# Side-chain swaps in an antibody Fv against a Nocardioides PASTA domain

The binder covers a patch of loops and short strands on a PASTA domain-containing protein from Nocardioides. Exposed aromatic and aliphatic side chains lie at its centre, flanked by glycine-containing loops and a few charges.

Target: MSKGPELVEVPGVRAQGVDAARAQLESLGFVVQVENISDYLGLGYVFRTDPGAGELVPKGSTITLFLV

Starting Fv: VH: QVQLQESGPELVKPGASVKISCKASGYTATFQFISWVKQSNGKSLEWIGIIATDDGTTNYNQKFKGKATLTVDQASSTAYMQLNSLTSEDSAVYYCVRLLVFPGAKEYWGQGTTLTVSS VL: DIVLTQSPSSIYASLGERVTLTCKASQDIKNAVNWFQQKPGKSPKTLIYRASRLADGVPSRFSGGGSGQDYSLTISSLEFEDIGIYYCLQVLKFPQTFGGGTRLEIK

A model of the two together, with the target as the first chain:
Amino acid sequence: MSKGPELVEVPGVRAQGVDAARAQLESLGFVVQVENISDYLGLGYVFRTDPGAGELVPKGSTITLFLV
Amino acid sequence: QVQLQESGPELVKPGASVKISCKASGYTATFQFISWVKQSNGKSLEWIGIIATDDGTTNYNQKFKGKATLTVDQASSTAYMQLNSLTSEDSAVYYCVRLLVFPGAKEYWGQGTTLTVSS
Amino acid sequence: DIVLTQSPSSIYASLGERVTLTCKASQDIKNAVNWFQQKPGKSPKTLIYRASRLADGVPSRFSGGGSGQDYSLTISSLEFEDIGIYYCLQVLKFPQTFGGGTRLEIK
Repeated sequence: MSKGPELVEVPGVRAQGVDAARAQLESLGFVVQVENISDYLGLGYVFRTDPGAGELVPKGSTITLFLV
Repeated sequence: QVQLQESGPELVKPGASVKISCKASGYTATFQFISWVKQSNGKSLEWIGIIATDDGTTNYNQKFKGKATLTVDQASSTAYMQLNSLTSEDSAVYYCVRLLVFPGAKEYWGQGTTLTVSS
Repeated sequence: DIVLTQSPSSIYASLGERVTLTCKASQDIKNAVNWFQQKPGKSPKTLIYRASRLADGVPSRFSGGGSGQDYSLTISSLEFEDIGIYYCLQVLKFPQTFGGGTRLEIK
């Protein structure tokens, strides 16, 4: 139990809608926040995440979805 | 100047496949997406799907899964849509739409590719 | 899928008239609606983002409004170049869906 947190790879969710991206990230144990990029048009797509796709982070970490 | 150039009109037989290209020029952004839209009968619009050009990640309208396949060739700045098992219902004008995110988000529409599937 | 219903299907109006097009969604779309213009023989062009934000280069005679399920596009004074088909698009839920379009003609 004291081996440190389980690390989970952040999946690629670019070009997905918010609901699908959220569902996928939550199924892996992440907490999801949503933000808009600074020049936000409202096109409905995930532009990127933070932490980014492919990064190993602790289970339960917050992943921010940036929308465009 | 950013422009999209789609491939020319296609006349094909039922059951065939076609590959429509969408070439971007004047590129200055680090990230971009290419989406595809079908226009039937000169009016009805349907969203087909989108591809992220840096890693090829796609998102499809369920209606077009199996019908359409989206790919990109970064080296030539060209996106492709392959349409399979063509029927007369696939006759339409197909648009590609490029999103450039930096320095400011902007959409650019291609001129359209007319596909005629003749039985 | 979210259904967008545009009305009227066609408008015939005189130059200089105020024209209003409507787009009704099958559920609350929380202002996640964009408007497009398609002039004859041309590709679509975005006019409005997020119900009311005018896209760059679009004349100020165009405006968007509404909330919830009910949205509108207004042309304050119709010009000849405004002939074409106007579409709303919802971007709240995938698949993104278009309205059926409103055709605008000059009397």

All structures and outcomes here are model predictions, untested by experiment. H: and L: mark the binder's heavy and light chains, each numbered sequentially, and unprefixed residues belong to the target. Each round is compared with the parent sequence, the best design up to that point.

## Round 1

The swaps are H:S35→Q + H:K106→R + L:Y49→K + L:F94→P. H:S35 has no steady contact and H:K106 grazes L41. L:Y49 rests on L41 and L43, and L:F94 on G17, G44 and Y45.

The predicted change in binding is a decrease. H:R106 gains a salt bridge to D39, but L:K49 only skims the target and L:P94 misses G44. Lost aromatic packing may outweigh the new charge pair.

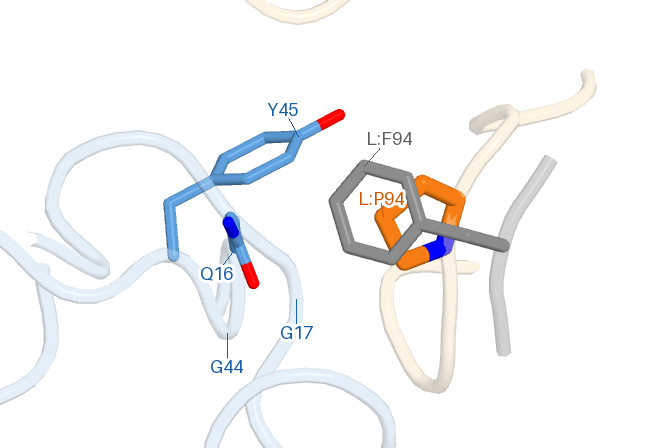
L:F94→P near Q16, G17, G44 and Y45, with the old side chain gray, the new one orange and target residues blue. The close-ups each come from a single predicted structure, whose polar contacts are dashed; the discussion ignores those that don't recur across predictions.

## Round 2

This round tries H:P103→R + L:N34→R + L:V91→S + L:F94→W. H:P103 brushes D39, L:N34 hydrogen-bonds to the G42 backbone, L:V91 touches L43, and L:F94 covers G17, G44 and Y45.

Modelled binding worsens. L:S91 bonds to the G42 and L43 backbone and L:R34 meets L43, but H:R103 and L:W94 find no steady partner. Tryptophan may be too bulky for this site.

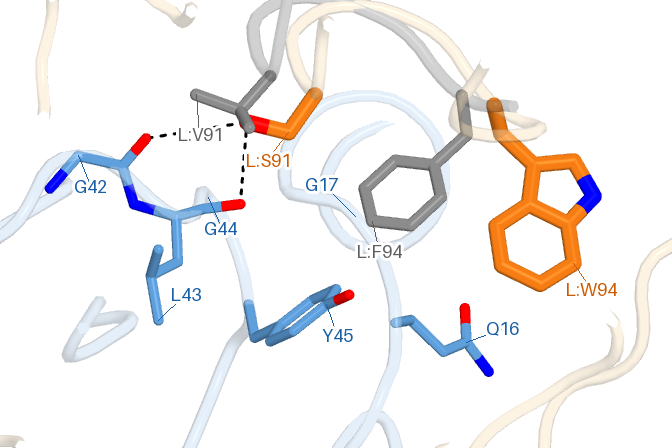
L:F94→W and L:V91→S beside G17, G42, L43, G44 and Y45.

## Round 3

H:F102→L + H:A105→I alters CDR-H3. H:F102 lies against F47, while H:A105 touches L41 and bonds to D39 through its backbone.

Predicted affinity is far lower than the parent's, and the complex cannot be placed reliably. Losing the ring or crowding L41 could each be responsible.

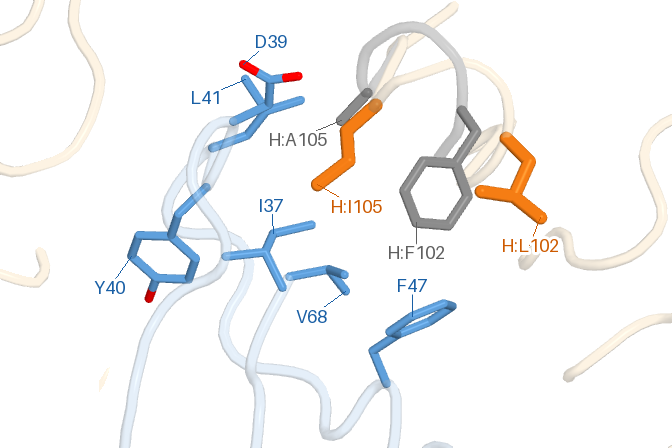
H:A105→I and H:F102→L with D39, L41, F47 and V68.

## Round 4

H:I50→M + H:N59→T changes CDR-H2. H:I50 contacts A15 and Y45, and H:N59 leans on Q16 while bonding to the A15 backbone.

Computed binding is greatly diminished, with no trustworthy pose. Threonine may be too short for that bond, though methionine's part cannot be separated.

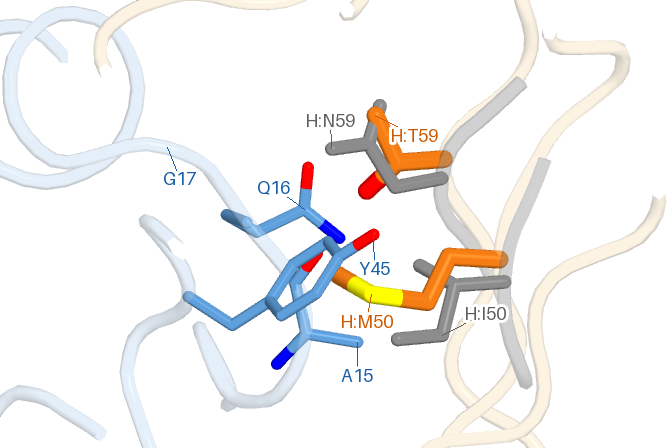
H:N59→T and H:I50→M, overlaid on the parent's pose near A15, Q16 and Y45.

## Round 5

Next comes H:T57→S + H:T58→N + H:V101→I + L:A32→L. H:T57 skims R14, A15 and Q16, the H:T58 backbone bonds to Q16, and H:V101 touches F47. L:A32 has no steady contact.

The variant shows better predicted binding and becomes the parent. H:I101 reaches V68 as well as F47, H:S57 meets R14, H:N58 keeps the backbone bond, and L:L32 brushes Y40. Fuller hydrophobic coverage may help, but no swap is isolated.

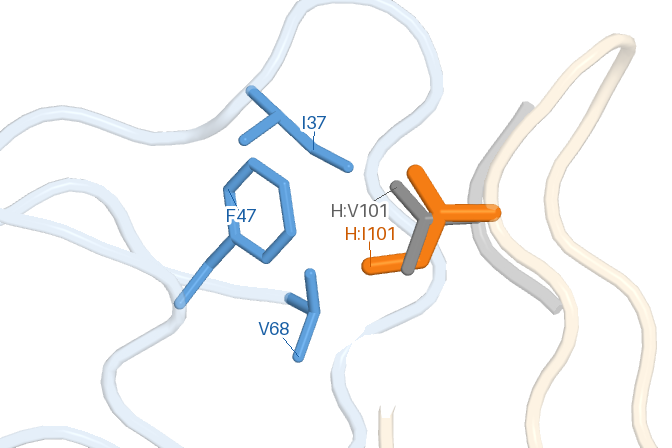
H:V101→I beside I37, F47 and V68.

## Round 6

The pair is H:F33→S + L:K93→H. The CDR-H1 ring of H:F33 spans R14, A15 and F47, and L:K93 in CDR-L3 forms a salt bridge with D19.

The predicted change is a large decrease, leaving the pose uncertain. Serine offers little nonpolar surface, and a mostly neutral histidine probably pairs poorly with D19.

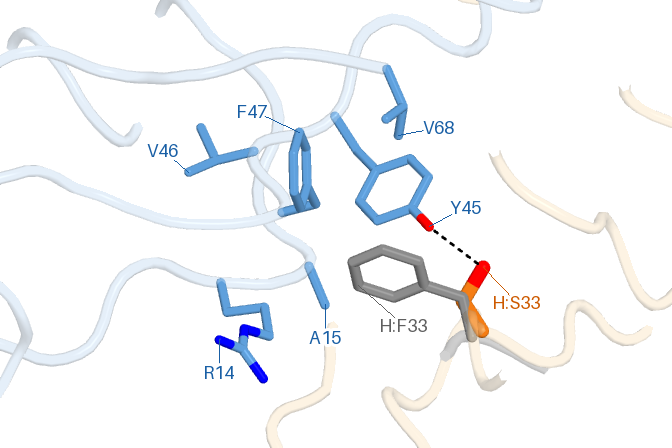
H:F33→S among R14, A15, Y45 and F47.

## Round 7

The swaps are H:N59→D + L:R50→L. H:N59 bonds to the A15 backbone. L:R50, in CDR-L2, lies along Y40, L41 and G42, bonding to the backbone of Y40 and L41.

Modelled binding worsens sharply. H:D59 only grazes its loop, and L:L50 keeps the packing without the bonds. Neither side chain can donate a hydrogen bond to a backbone carbonyl, which plausibly explains the drop.

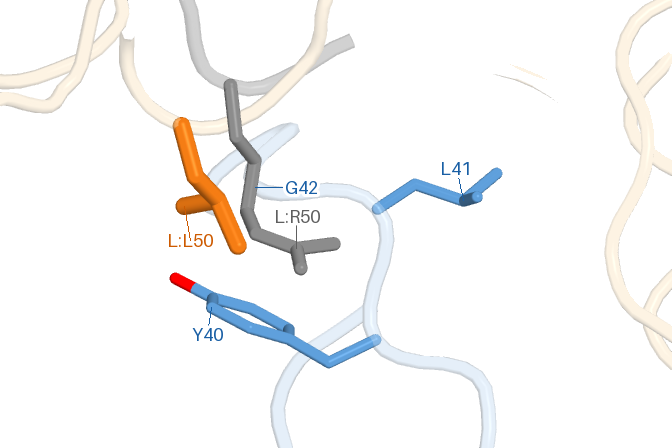
L:R50→L against Y40, L41 and G42.

## Round 8

This round tries H:D55→N + H:N59→M + H:I101→V + L:N34→G. H:D55 brushes R14 and H:I101 covers F47 and V68. H:N59 and L:N34 bond to the backbone at A15 and G42, respectively.

Affinity is predicted to be far lower. H:N55 and H:V101 keep their predecessors' contacts, H:M59 merely rests on Q16 and Y45, and L:G34 loses touch. Missing backbone bonds are again a likely cost.

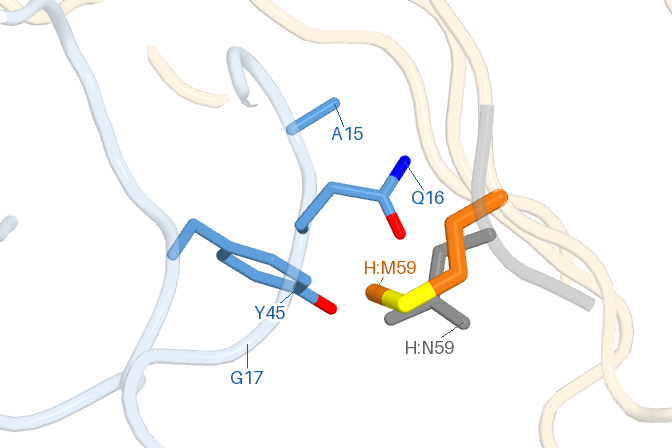
H:N59→M near A15, Q16 and Y45.

## Round 9

The set is H:F33→W + H:A52→L + H:N58→T + L:F94→T. H:F33 spans R14, A15 and F47, H:A52 touches R14, the H:N58 backbone bonds to Q16, and L:F94 covers G17, G44 and Y45.

Computed binding is much diminished, and no dependable pose emerges. Tryptophan and leucine together may overfill the space beside R14.

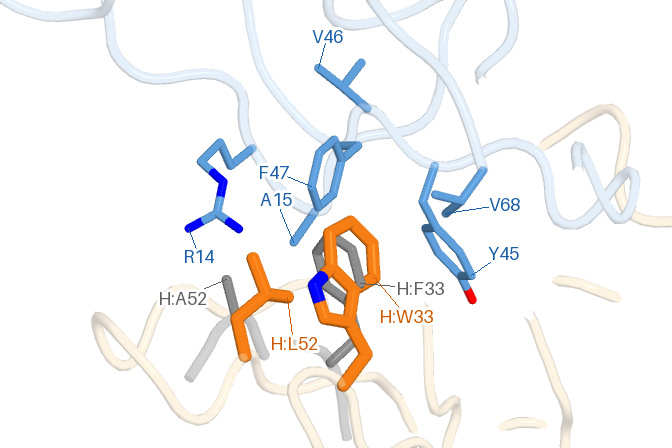
H:F33→W and H:A52→L around R14, A15 and F47.

## Round 10

Next is H:F33→A + H:D55→E + H:A105→L + L:R50→A. H:F33 sits on R14, A15 and F47, H:D55 grazes R14, H:A105 meets D39 and L41, and L:R50 grips the Y40–G42 loop.

The variant shows far poorer predicted binding, without a credible pose. The alanines probably strip support from both sides of the patch.

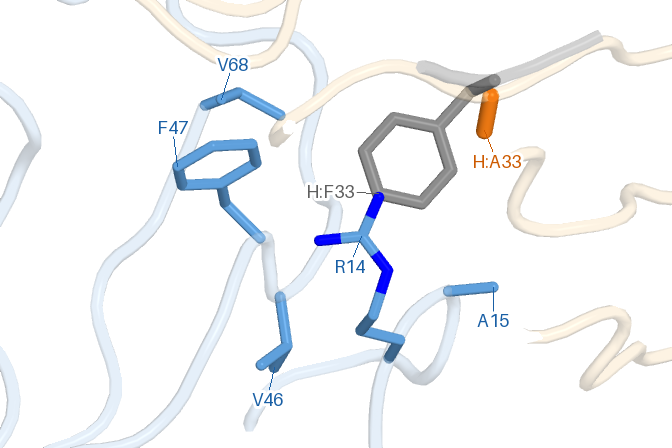
H:F33→A, overlaid on the parent's pose near R14, A15 and F47.

## Round 11

The swaps are H:A105→N + L:K30→R + L:R53→T + L:V91→A. H:A105 meets D39 and L41, L:K30 has no steady contact, and L:V91 touches L43. In this parent, L:R53 pairs with D39 and bonds to the Y40 backbone.

The predicted change is an increase, and all the swaps carry forward. H:N105 stays on L41 and L:A91 on L43, while L:R30 and L:T53 hold no steady contact. Elsewhere, H:D55 gains a salt bridge to R14. With bonds also lost, the contacts do not clearly explain the gain.

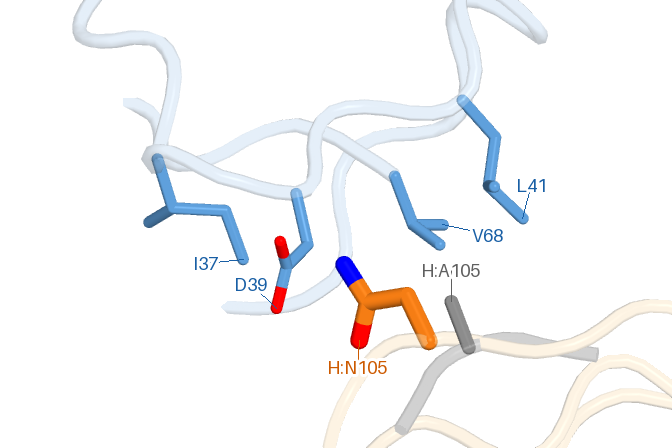
H:A105→N beside I37, D39 and L41.

## Round 12

This round tries H:D55→E + H:K106→F + L:N34→Q + L:F94→M. H:D55 pairs with R14, H:K106 brushes L41, L:N34 now bonds to the L41 backbone, and L:F94 covers G17, G44 and Y45.

Modelled binding roughly holds, so the parent stays. H:E55 keeps the salt bridge and L:M94 still touches G17 and Y45, while L:Q34 loses its bond and H:F106 makes no steady contact. Preserved charge and nonpolar bulk may cushion the changes.

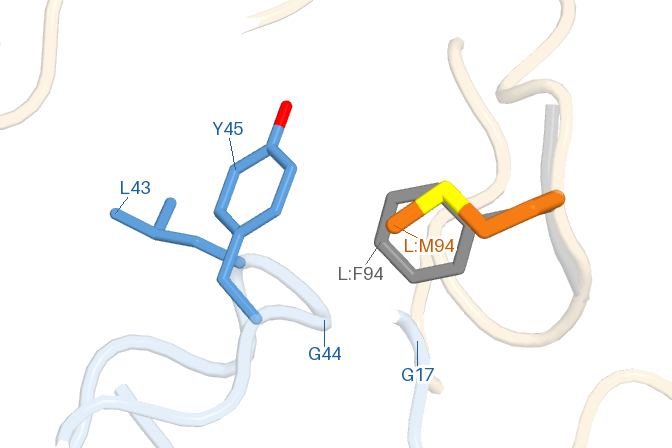
L:F94→M near G17, G44 and Y45.

## Round 13

The pair is H:A52→P + H:G104→K. In this parent, H:A52 only skims R14, and H:G104 only skims D39.

Predicted affinity is higher, making this the parent. H:P52 settles against R14 and A15, H:F33 regains R14, and H:N105 bonds to the S38 backbone. Compact proline may fit where leucine seemed too large. H:K104 has no steady contact, though it could act through loop shape.

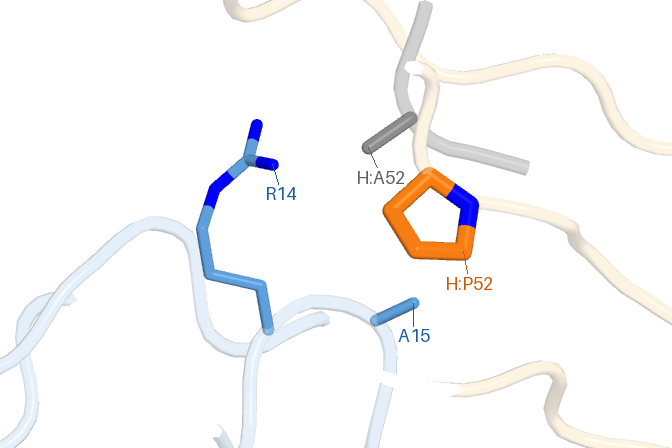
H:A52→P next to R14 and A15.

## Round 14

The set is H:F33→V + H:I50→S + H:E107→I + L:Y49→A. H:F33 spans R14, A15 and F47, while the others touch Y45, L43 and L41, respectively.

Computed binding is strongly diminished. H:V33 contacts A15 and Y45 but leaves R14 and F47, and the L:K93 salt bridge to D19 disappears. H:S50 bonds to Y45, H:I107 touches L41 and L43, and L:A49 stays on L41. These contacts apparently cannot make up for the losses.

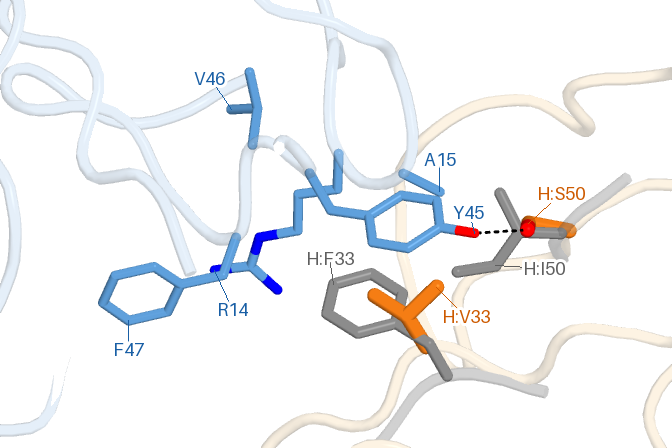
H:F33→V and H:I50→S with R14, A15, Y45 and F47.

## Round 15

The swaps are H:L99→R + L:Y49→P. H:L99, in CDR-H3, nestles against L43 and V68, and the framework residue L:Y49 rests on L41.

The variant shows much poorer predicted binding and no reliable pose. Arginine would put charge on a greasy surface, and proline may distort the framework.

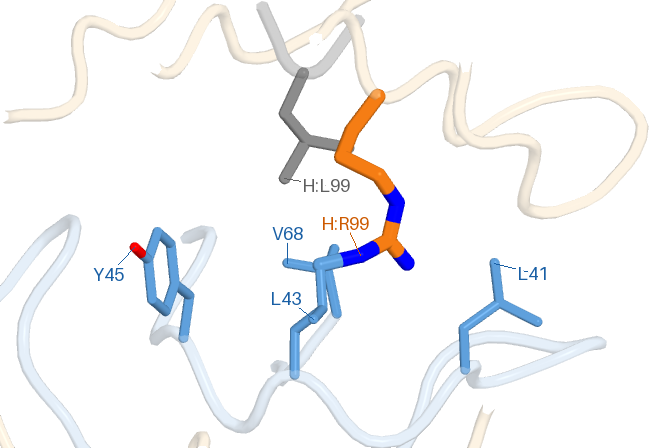
H:L99→R among L41, L43, Y45 and V68.

## Round 16

The pair is H:N105→V + L:F94→W. H:N105 touches L41 and bonds to the S38 and D39 backbone. L:F94 covers G17, G44 and Y45.

The predicted change is a decrease. H:V105 keeps L41 and a main-chain bond to D39 but loses S38. L:W94 again makes no steady contact, and H:W47 loses Y45, suggesting that the larger ring disturbs this corner.

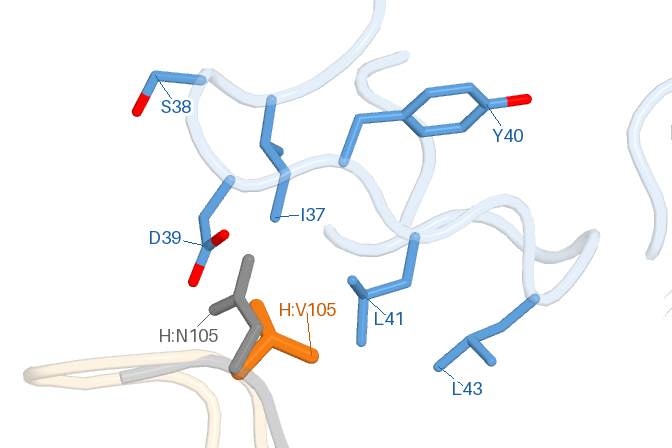
H:N105→V beside S38, D39 and L41.

## What the target wants

The best design comes from round 13 and includes the swaps of rounds 5 and 11. It has a confidently modelled interface and far better predicted binding than the start.

Final Fv: VH: QVQLQESGPELVKPGASVKISCKASGYTATFQFISWVKQSNGKSLEWIGIIPTDDGSNNYNQKFKGKATLTVDQASSTAYMQLNSLTSEDSAVYYCVRLLIFPKNKEYWGQGTTLTVSS VL: DIVLTQSPSSIYASLGERVTLTCKASQDIRNLVNWFQQKPGKSPKTLIYRASTLADGVPSRFSGGGSGQDYSLTISSLEFEDIGIYYCLQALKFPQTFGGGTRLEIK

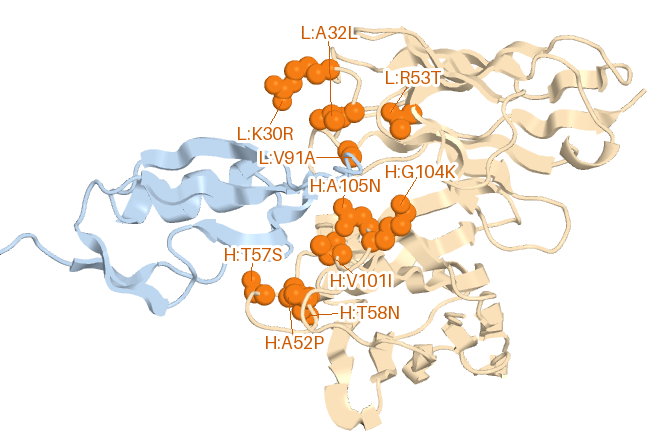
The final complex, target pale blue and binder pale orange, with side chains that differ from the start as orange spheres.

Because swaps came in groups, single-position preferences are inferences. The predictions favor hydrophobic cover for L43, Y45, F47 and V68, supplied by H:F33, H:I50, H:L99, H:I101 and H:F102. Position L:94 appears to suit phenylalanine or perhaps methionine, and H:52 and L:91 suit compact nonpolar residues.

Around that core, they favor hydrogen bonds to exposed backbone: H:N59 at A15, H:N105 at S38 and D39, L:R50 at Y40 and L:Q96 at L43. H:W47 and L:Q96 also bond to Y45. An acid at H:55 complements R14, and L:K93 complements D19.

Every variant replacing H:F33, H:N59 or L:R50 is predicted to bind far worse. The predictions also argue against tryptophan at L:94, larger aliphatic residues at H:105, charge at H:99 and removing the ring of L:Y49.